# Designing a nanobody against a CopY family repressor

The target is a CopY family transcriptional repressor from Catenulispora.

Target sequence: MATGRRPSGALEQEVLATLWAAGRPLTPATVQEQVGGDLAYTTVKTILDRLHEKKMLTRVREGKAYAYTPVVEQADLAAEAMRAALEGSIDRPAVLSKFLGEISPDDAAVIRELLGDSP

Starting nanobody (the binder), numbered sequentially along the chain: DVQLVESGGGLVQAGGSLGLSCAASGTTLFAKNVGWYRQAPGKQREMVATSGSDGSTNYADSAKGRFTISRDNAKNTVYLQMNSLKPEDTAVYYCNYLELRGMRGLEDYWGQGTQVTVSS

Modelled complex:
């Protein structure tokens, strides 16, 4: 597995995860260092620019380079995947019943709290 | 069959006000990034105001202090209140929202637009 190349899309997700974990704007050099794996600076910069073109990041000038900040958070992607799975279903009540039957008690409590004040 | 329908445009004298609205059907605007853009003849479409899924707002410099974006999630509608209108605000105004499509990122969806004409 230790090659200079990753499967398509996997590197974009690692870069996003690095940005999510940082909690502050990062330059391509800092992302390169934190992702590791002998990545070229130009590879990291290309990925960051692509994510920015997809509107998943914003950027601000920081000296001679841009520093990037995620607009799309991990929870946004996870929630979109959940919504897409539900919307693709033939029997939504059945999907929801099975989902609720498998969630942890802690997650069930969160859901109940979020719905408790909504009609 | 998602539709965004803008309304409220028209002719108004300089210094006047207009309220635009954009009603969505076939999708919900709750938790989505929404915005208003405009395009004057011969010019590129430009951002006027955006309202992020986190409740943040952003305005073009030309709109700051005069325009206010708001939304009513119960009515699935986004609004643009435009005050102190100038002839330079004459344009077709478009409503927009951003839909997250996994790792393809955020994709723009546009209404048909409503004409605003400000006379001197």
């Amino acid at each position: 597995m230790a090659t200079g190349r990753r499967p398509s899309g996997a590197l974009e997700q690692e870069v996003l995860a690095t940005l999510w974990a940082a909690g502050r704007p990062l330059t391509p050099a800092t992302v390169q260092e934190q992702v590791g794996g002998d990545l070229a600076y130009t590879t990291v910069k290309t990925i960051l620019d692509r994510l920015h073109e997809k509107k998943m990041l914003t950027r601000v000038r920081e000296g001679k380079a841009y520093a990037y900040t995620p607009v799309v958070e991990q929870a946004d992607l996870a929630a979109e995947a959940m919504r897409a799975a539900l919307e693709g279903s033939i029997d939504r009540p059945a999907v929801l019943s099975k989902f609720l039957g498998e969630i942890s008690p802690d997650d069930a409590a969160v859901i109940r709290e979020l719905l408790g004040d909504s009609p | 069959d998602v539709q965004l329908v803008e309304s409220g445009g028209g002719l108004v004298q300089a210094g006047g006000s207009l309220g635009l609205s954009c009603a969505a059907s076939g999708t919900t605007l709750f938790a989505k990034n929404v915005g208003w853009y405009r395009q004057a003849p011969g010019k590129q479409r430009e951002m006027v105001a955006t309202s992020g899924s986190d409740g943040s707002t952003n305005y073009a410099d030309s709109a700051k202090g005069r325009f206010t974006i708001s939304r009513d999630n119960a009515k699935n509608t986004v609004y643009l209140q435009m005050n102190s209108l100038k002839p330079e605000d004459t344009a077709v105004y478009y409503c927009n929202y951003l839909e997250l499509r996994g790792m393809r990122g955020l994709e723009d969806y546009w209404g048909q637009g409503t004409q605003v004409t400000v006379s001197s």

All structures and binding outcomes here are computational predictions, and none has been measured.

## CDR3 and the target's K55

Round 1 tries G102→Q/R104→W/D108→Y in the binder's CDR3, and comes out far behind the starting design in the prediction. Originally, G102 lies lightly against target M56, L77 and E80, R104 grazes target K54, and D108 forms a salt bridge with target K55. The variant has no reliable pose; added bulk or the lost charge pair could be responsible.

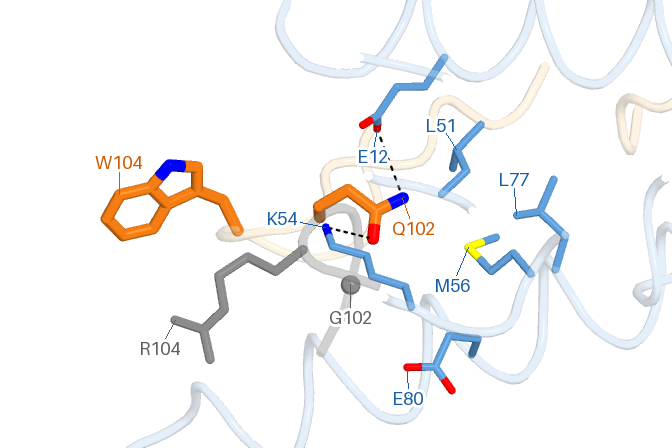
G102→Q and R104→W near target K54, M56, L77 and E80, with old side chains gray, new ones orange and target residues blue. Dashes in these pictures mark polar contacts in a single prediction; only those that persist from model to model count as bonds in the text.

In round 2, L100→I/D108→E is predicted to bind much more weakly than the start. Binder L100 rests against target V72, D76, L77 and E80. Isoleucine branches nearer the backbone and glutamate lengthens the acid facing K55, so shape may matter, though the model cannot place this variant with confidence.

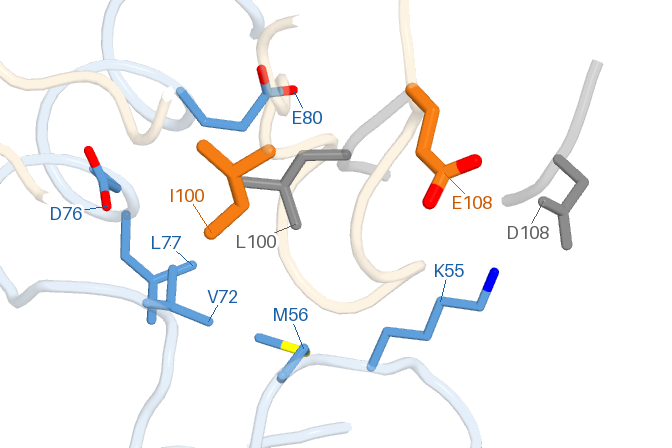
L100→I and D108→E with target K55, V72, D76, L77 and E80.

Round 3, D54→S/L106→Y/D108→V, gives a better predicted binder and becomes the best design so far. In CDR2, D54 had no lasting contact, whereas S54 hydrogen-bonds to target E73, plausibly because a neutral hydroxyl can approach an acid. Y106 keeps leucine's backbone-to-backbone hydrogen bond with target K54 and its packing against K55 and V72, and also reaches M56. V108 trades the K55 salt bridge for packing. The three mutations share the credit.

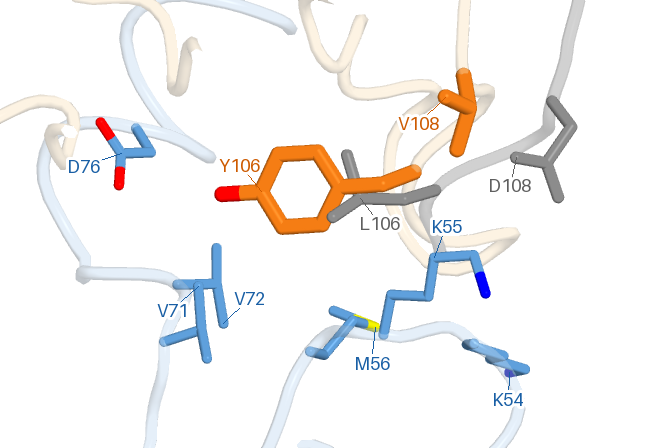
L106→Y and D108→V beside target K54, K55, M56 and V72.

With S53→V/V108→N, round 4 falls far behind the round 3 design in the prediction. Valine cannot make binder S53's hydrogen bond to target D76, and asparagine puts a polar group where V108 leans on K55. No dependable pose emerges to separate these effects.

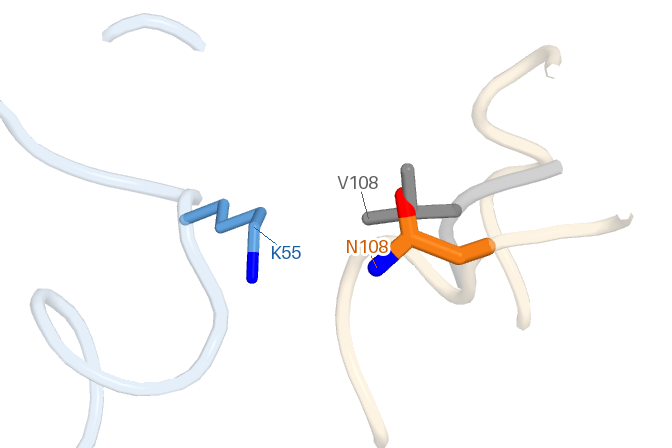
V108→N next to target K55.

## Binder position 100 and the surface around target D76

Round 5 brings L100→F/R104→S/Y106→N and is about level in the prediction, so the round 3 design stays. F100 adds target M56 to leucine's contacts, S104 loses the faint touch on target K54, and N106 hydrogen-bonds to the K54 backbone and lies against K55 but leaves M56 and V72.

The pose shifts: binder N33 engages target V71 and D76, and binder Y37 hydrogen-bonds to target T58, while binder M103 loses E12, L16 and its bond to K54. Gains and losses appear to cancel.

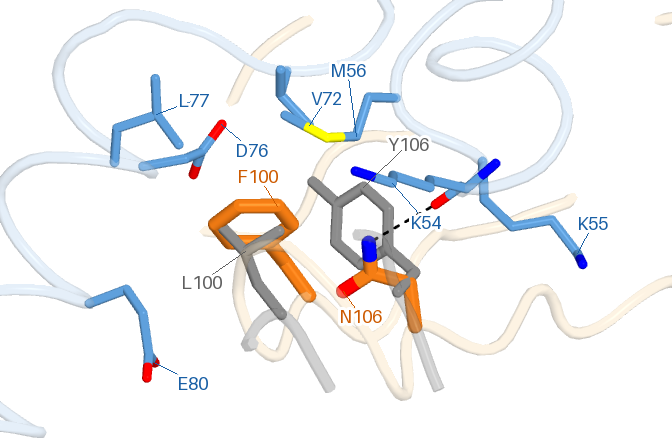
L100→F and Y106→N among target K54, K55, M56, V72, L77 and E80.

A much poorer predicted binder results from L100→F/M103→V/V108→L in round 6. Binder M103 had reached target E12, L16, M56 and L77. The new pose is uncertain, but since F100 was tolerated in round 5, the short, branched V103 or the larger L108 is the likelier cause.

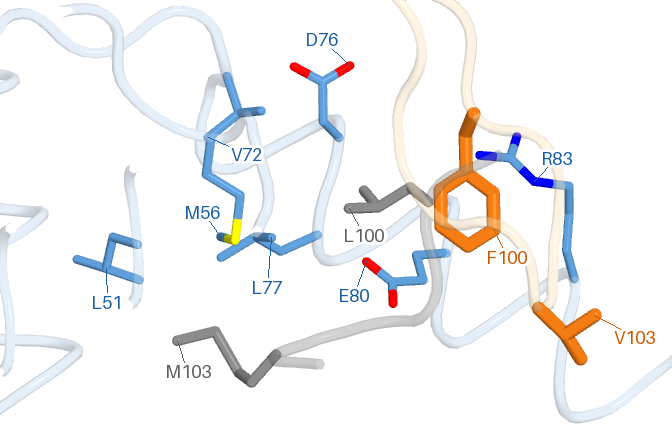
L100→F and M103→V near target M56, V72, L77 and E80.

Round 7, S53→R/V108→S, is predicted to bind more weakly and is dropped. R53 replaces serine's hydrogen bond with salt bridges to target E73 and D76, and binder L100 gains a backbone hydrogen bond to target R83. S108, however, only brushes K55. That lost packing may outweigh the new charge pairs.

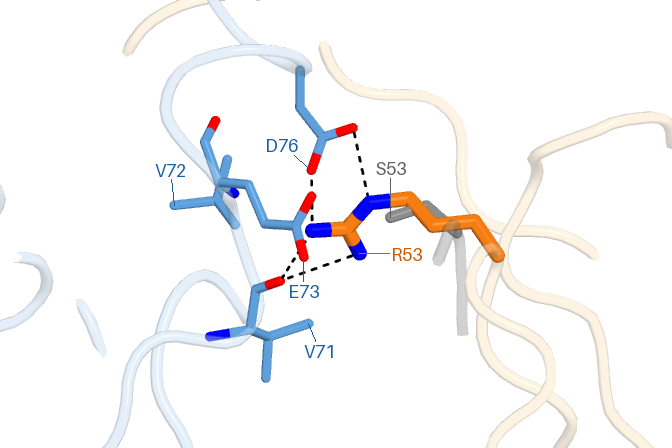
S53→R with target V71, V72, E73 and D76.

## CDR1, CDR2 and the target's V71–E73 loop

In round 8, the CDR1 mutations A31→G/N33→P come out ahead in the prediction and are carried forward. G31 comes just within reach of target D76, where alanine had no consistent contact, and P33 skims V71 as asparagine did. These contacts explain little; glycine and proline may instead favor a suitable loop shape.

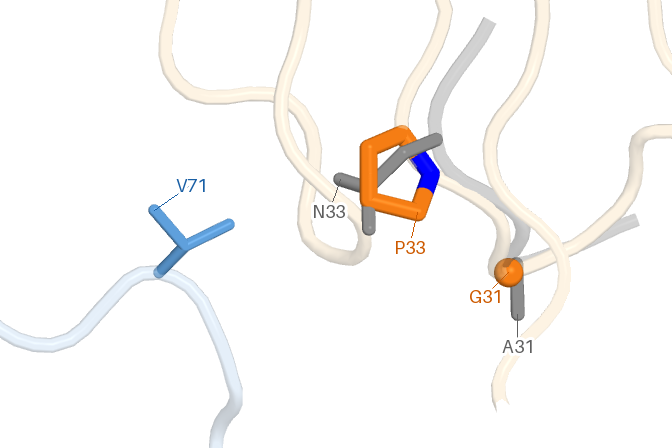
N33→P and A31→G, shown with target V71.

Round 9 tests G31→A/S54→N/V108→F, which is predicted to bind far more weakly than the round 8 design. It undoes the glycine near target D76, replaces the hydroxyl bonded to E73 and puts a ring where valine meets K55. Without a credible pose, the cause stays open.

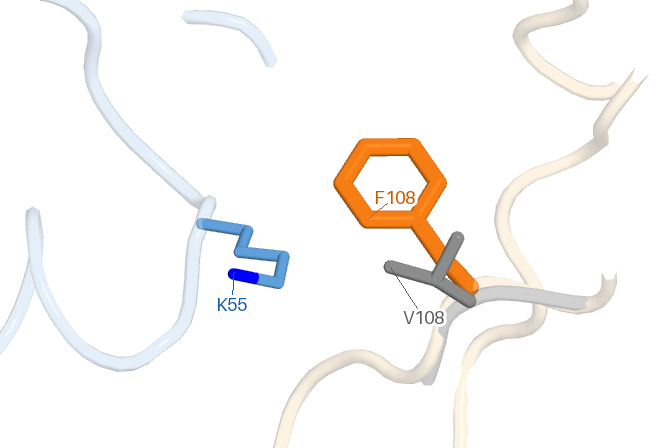
V108→F beside target K55, with the variant laid onto the earlier design's pose.

S53→G/R101→K/Y106→L, in round 10, is a much poorer predicted binder and has no settled pose. Glycine removes the hydroxyl bonded to target D76, and leucine lacks the ring that extends to M56. R101 only grazed target E80 and lysine keeps its charge, so the other two mutations look more suspect.

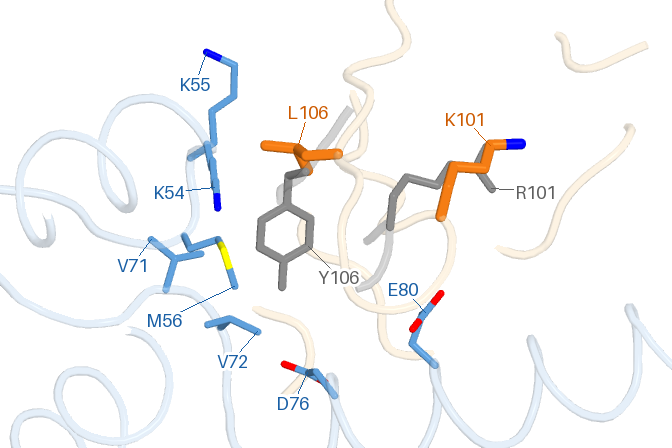
Y106→L and R101→K with target K54, K55, M56, V72 and E80, the variant overlaid on the earlier pose.

The prediction puts round 11, S54→I/R101→T, far behind. Isoleucine cannot supply serine's hydrogen bond to target E73, and threonine removes a positive charge near E80. Both may suit this acidic surface poorly, though no trustworthy pose confirms it.

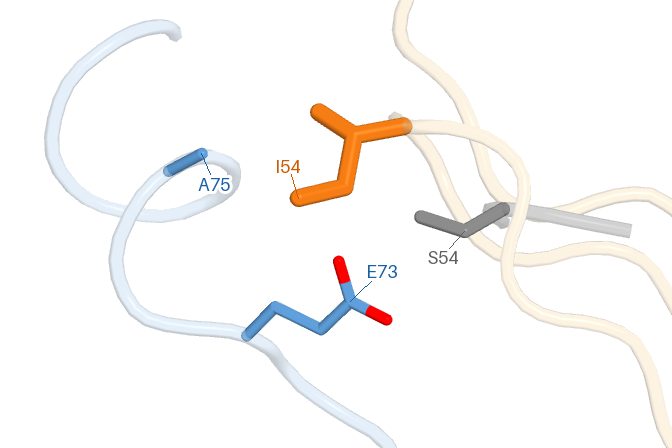
S54→I near target E73 and A75.

Round 12 combines S54→D/M103→L/R104→E and is predicted to bind much more weakly. Binder D54 sets a negative charge close to target E73, turning a hydrogen bond into a likely repulsion. L103 keeps the backbone bond to target K54 and touches G9 and Q13, but gives up E12, L16, M56 and L77. E104 remains at the fringe of K54. Binder E99 gains a salt bridge with target R83, evidently too little to compensate.

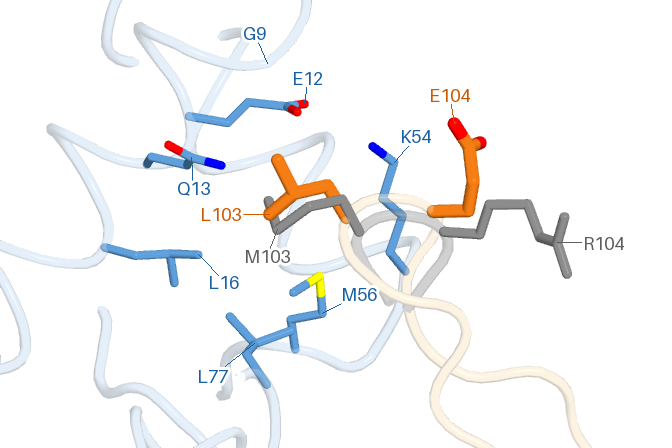
M103→L and R104→E among target G9, E12, Q13, L16, K54 and M56.

Round 13, G52→R/E99→H/M103→K, is predicted to bind more tightly and replaces the round 8 design as the best so far. Where glycine had no regular contact, R52 hydrogen-bonds to the backbone of target P70 and lies along E73. Binder S53 and the S54 backbone gain hydrogen bonds to E73, and P33 settles against V71, although L100 loses V72.

Position 99 has no stable contact before or after, and K103 keeps the backbone bond to target K54 while shedding methionine's packing, which is therefore dispensable here. The richer CDR2 network is a plausible source of the gain, as is a more positive charge facing the target's acids, but no mutation is isolated.

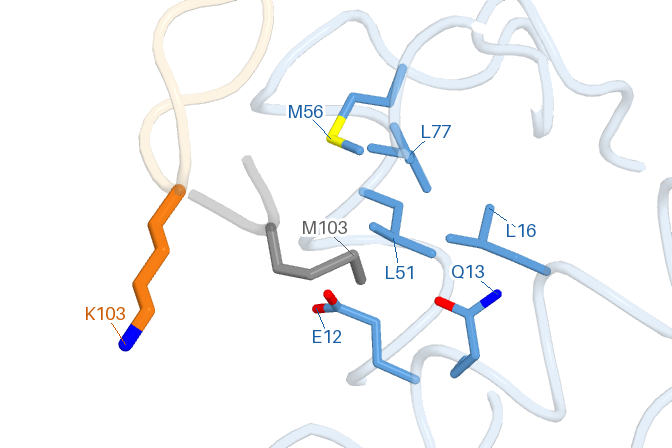
M103→K with target E12, Q13, L16, M56 and L77.

## The loops facing target K54, E73 and D76

In round 14, R104→Q/Y106→L comes out far behind the round 13 design in the prediction, with no convincing pose. R104 had only a glancing contact with target K54, whereas Y106 now hydrogen-bonds to D76 as well as covering K55, M56 and V72. Leucine served in the starting design but cannot make that side-chain bond, which may matter here.

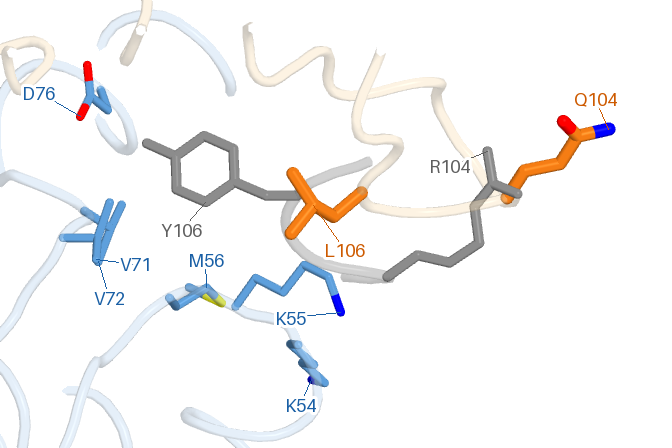
Y106→L and R104→Q near target K54, K55, M56, V72 and D76, with the variant laid onto the earlier pose.

Round 15 introduces R52→P/S53→F/L100→W, a far poorer predicted binder. It removes the CDR2 side chains that hydrogen-bond to target P70, E73 and D76, and puts a large ring where leucine meets D76, L77 and E80. The pose is unresolved, so lost bonds and crowding both remain possible.

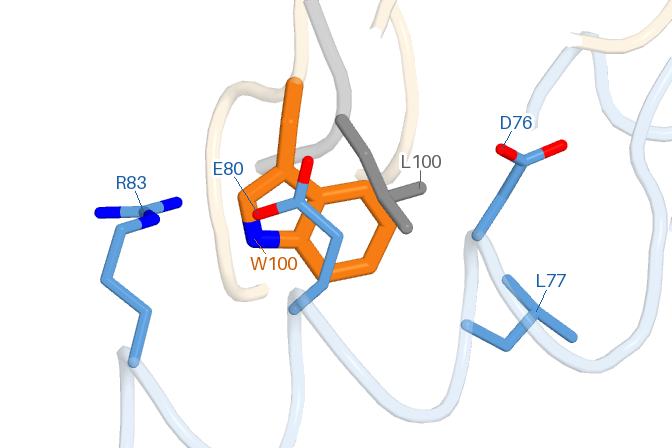
L100→W beside target D76, L77, E80 and R83.

Predicted binding is much weaker for round 16, P33→A/R104→E/G105→D. The binder shifts: A33 retains only a trace of the V71 contact, E104 drifts to target S8, and D105 loses glycine's light touch on K54 and M56. Binder M47 and N58 pick up target T58, but L100 leaves D76, and both K103 and Y106 lose their backbone bonds to target K54. The added acids may dislodge CDR3.

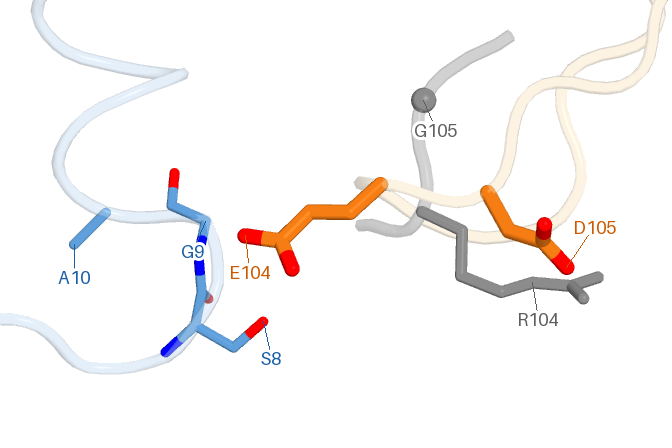
R104→E and G105→D near target S8, G9 and A10, with the old binder laid onto the new pose.

Round 17, G31→L/R52→G/Y106→L, lands far behind in the prediction. It adds bulk near target D76, removes arginine's reach to P70 and E73, and takes away the tyrosine ring and hydroxyl. The model finds no firm placement, and any of these could contribute.

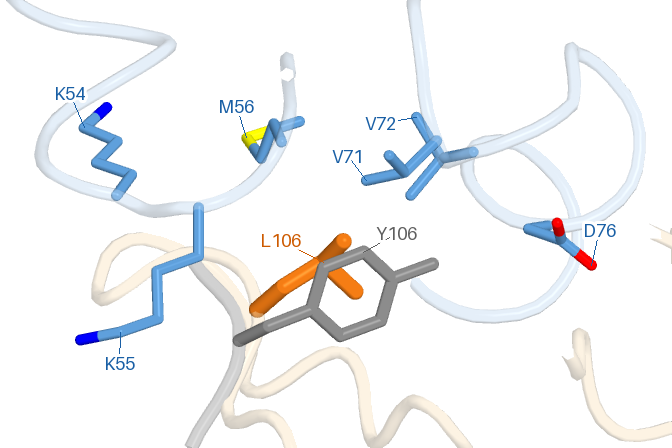
Y106→L among target K54, K55, M56, V72 and D76.

G31→R/R104→W/G105→Y makes round 18 a much poorer predicted binder. All three original residues made only light contact, G31 with target D76 and the others around K54. The glycines may provide clearance or backbone freedom that large residues cannot, although the variant's pose is too uncertain to tell.

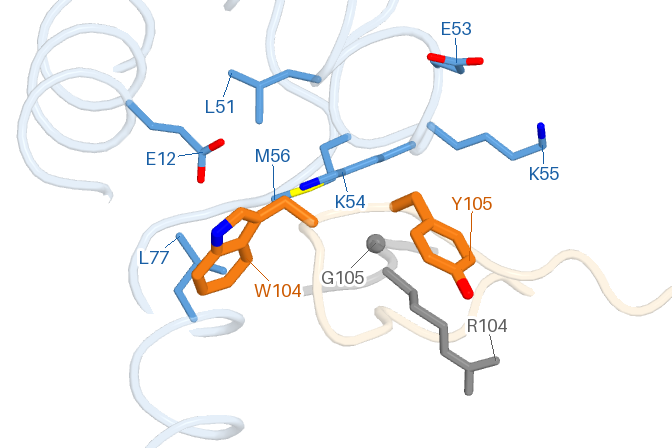
R104→W and G105→Y near target E53, K54, K55 and M56, the variant overlaid on the earlier pose.

In round 19, F30→D/R52→E/S54→N is predicted to bind far more weakly. Aspartate removes the ring resting on target L114, glutamate brings a like charge toward E73, and asparagine replaces the serine bonded there. No reliable pose apportions the loss.

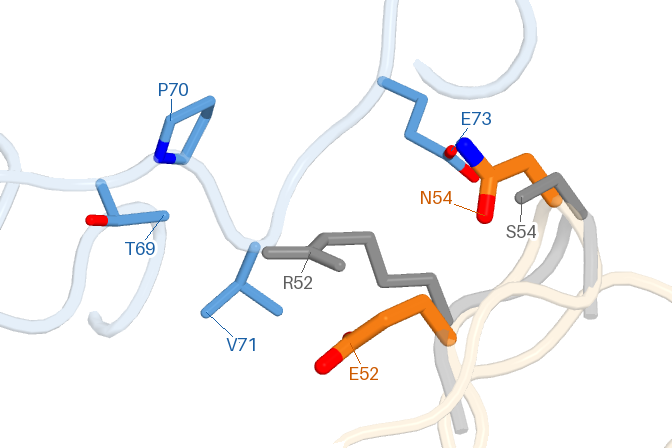
R52→E and S54→N with target T69, P70, V71 and E73, the variant laid onto the earlier pose.

## What the target wants from a binder

The overall best is the round 13 design, which carries A31→G/N33→P/G52→R/D54→S/E99→H/M103→K/L106→Y/D108→V. It is a far better predicted binder than the start, with a moderately confident modelled interface.

Final sequence: DVQLVESGGGLVQAGGSLGLSCAASGTTLFGKPVGWYRQAPGKQREMVATSRSSGSTNYADSAKGRFTISRDNAKNTVYLQMNSLKPEDTAVYYCNYLHLRGKRGYEVYWGQGTQVTVSS

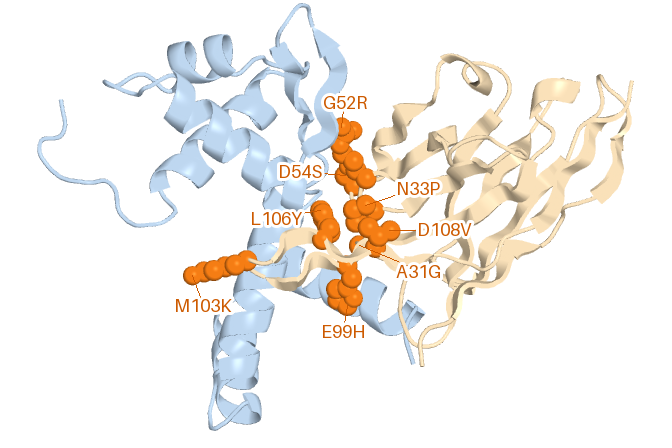
The final complex, with the target pale blue, the binder pale orange and side chains that differ from the start as orange spheres.

Because every round combines mutations, preferences at single positions are inferences. In CDR2, the predictions favor hydrogen-bond donors facing target P70, E73 and D76: arginine at 52 and small serines at 53 and 54. In CDR1, they favor F30 against target L114, glycine at 31 and proline at 33 against V71.

In CDR3, they favor a hydrophobic residue at 100 against target D76, L77 and E80, either leucine or, in one shifted pose, phenylalanine. Backbone hydrogen bonds run from G102 to target E80 and from K103 and Y106 to target K54. Tyrosine suits 106 by covering K55, M56 and V72 while bonding to D76, though asparagine was tolerated in that same shifted pose. Compact valine suits 108 against K55.

The predictions argue against acids near target E73 or at binder 104 and 105, hydrophobic replacements for the CDR2 serines, and bulky residues in place of G31, G102 or G105. Extra salt bridges are no guarantee of improvement: the favored design relies on hydrogen bonds and close packing.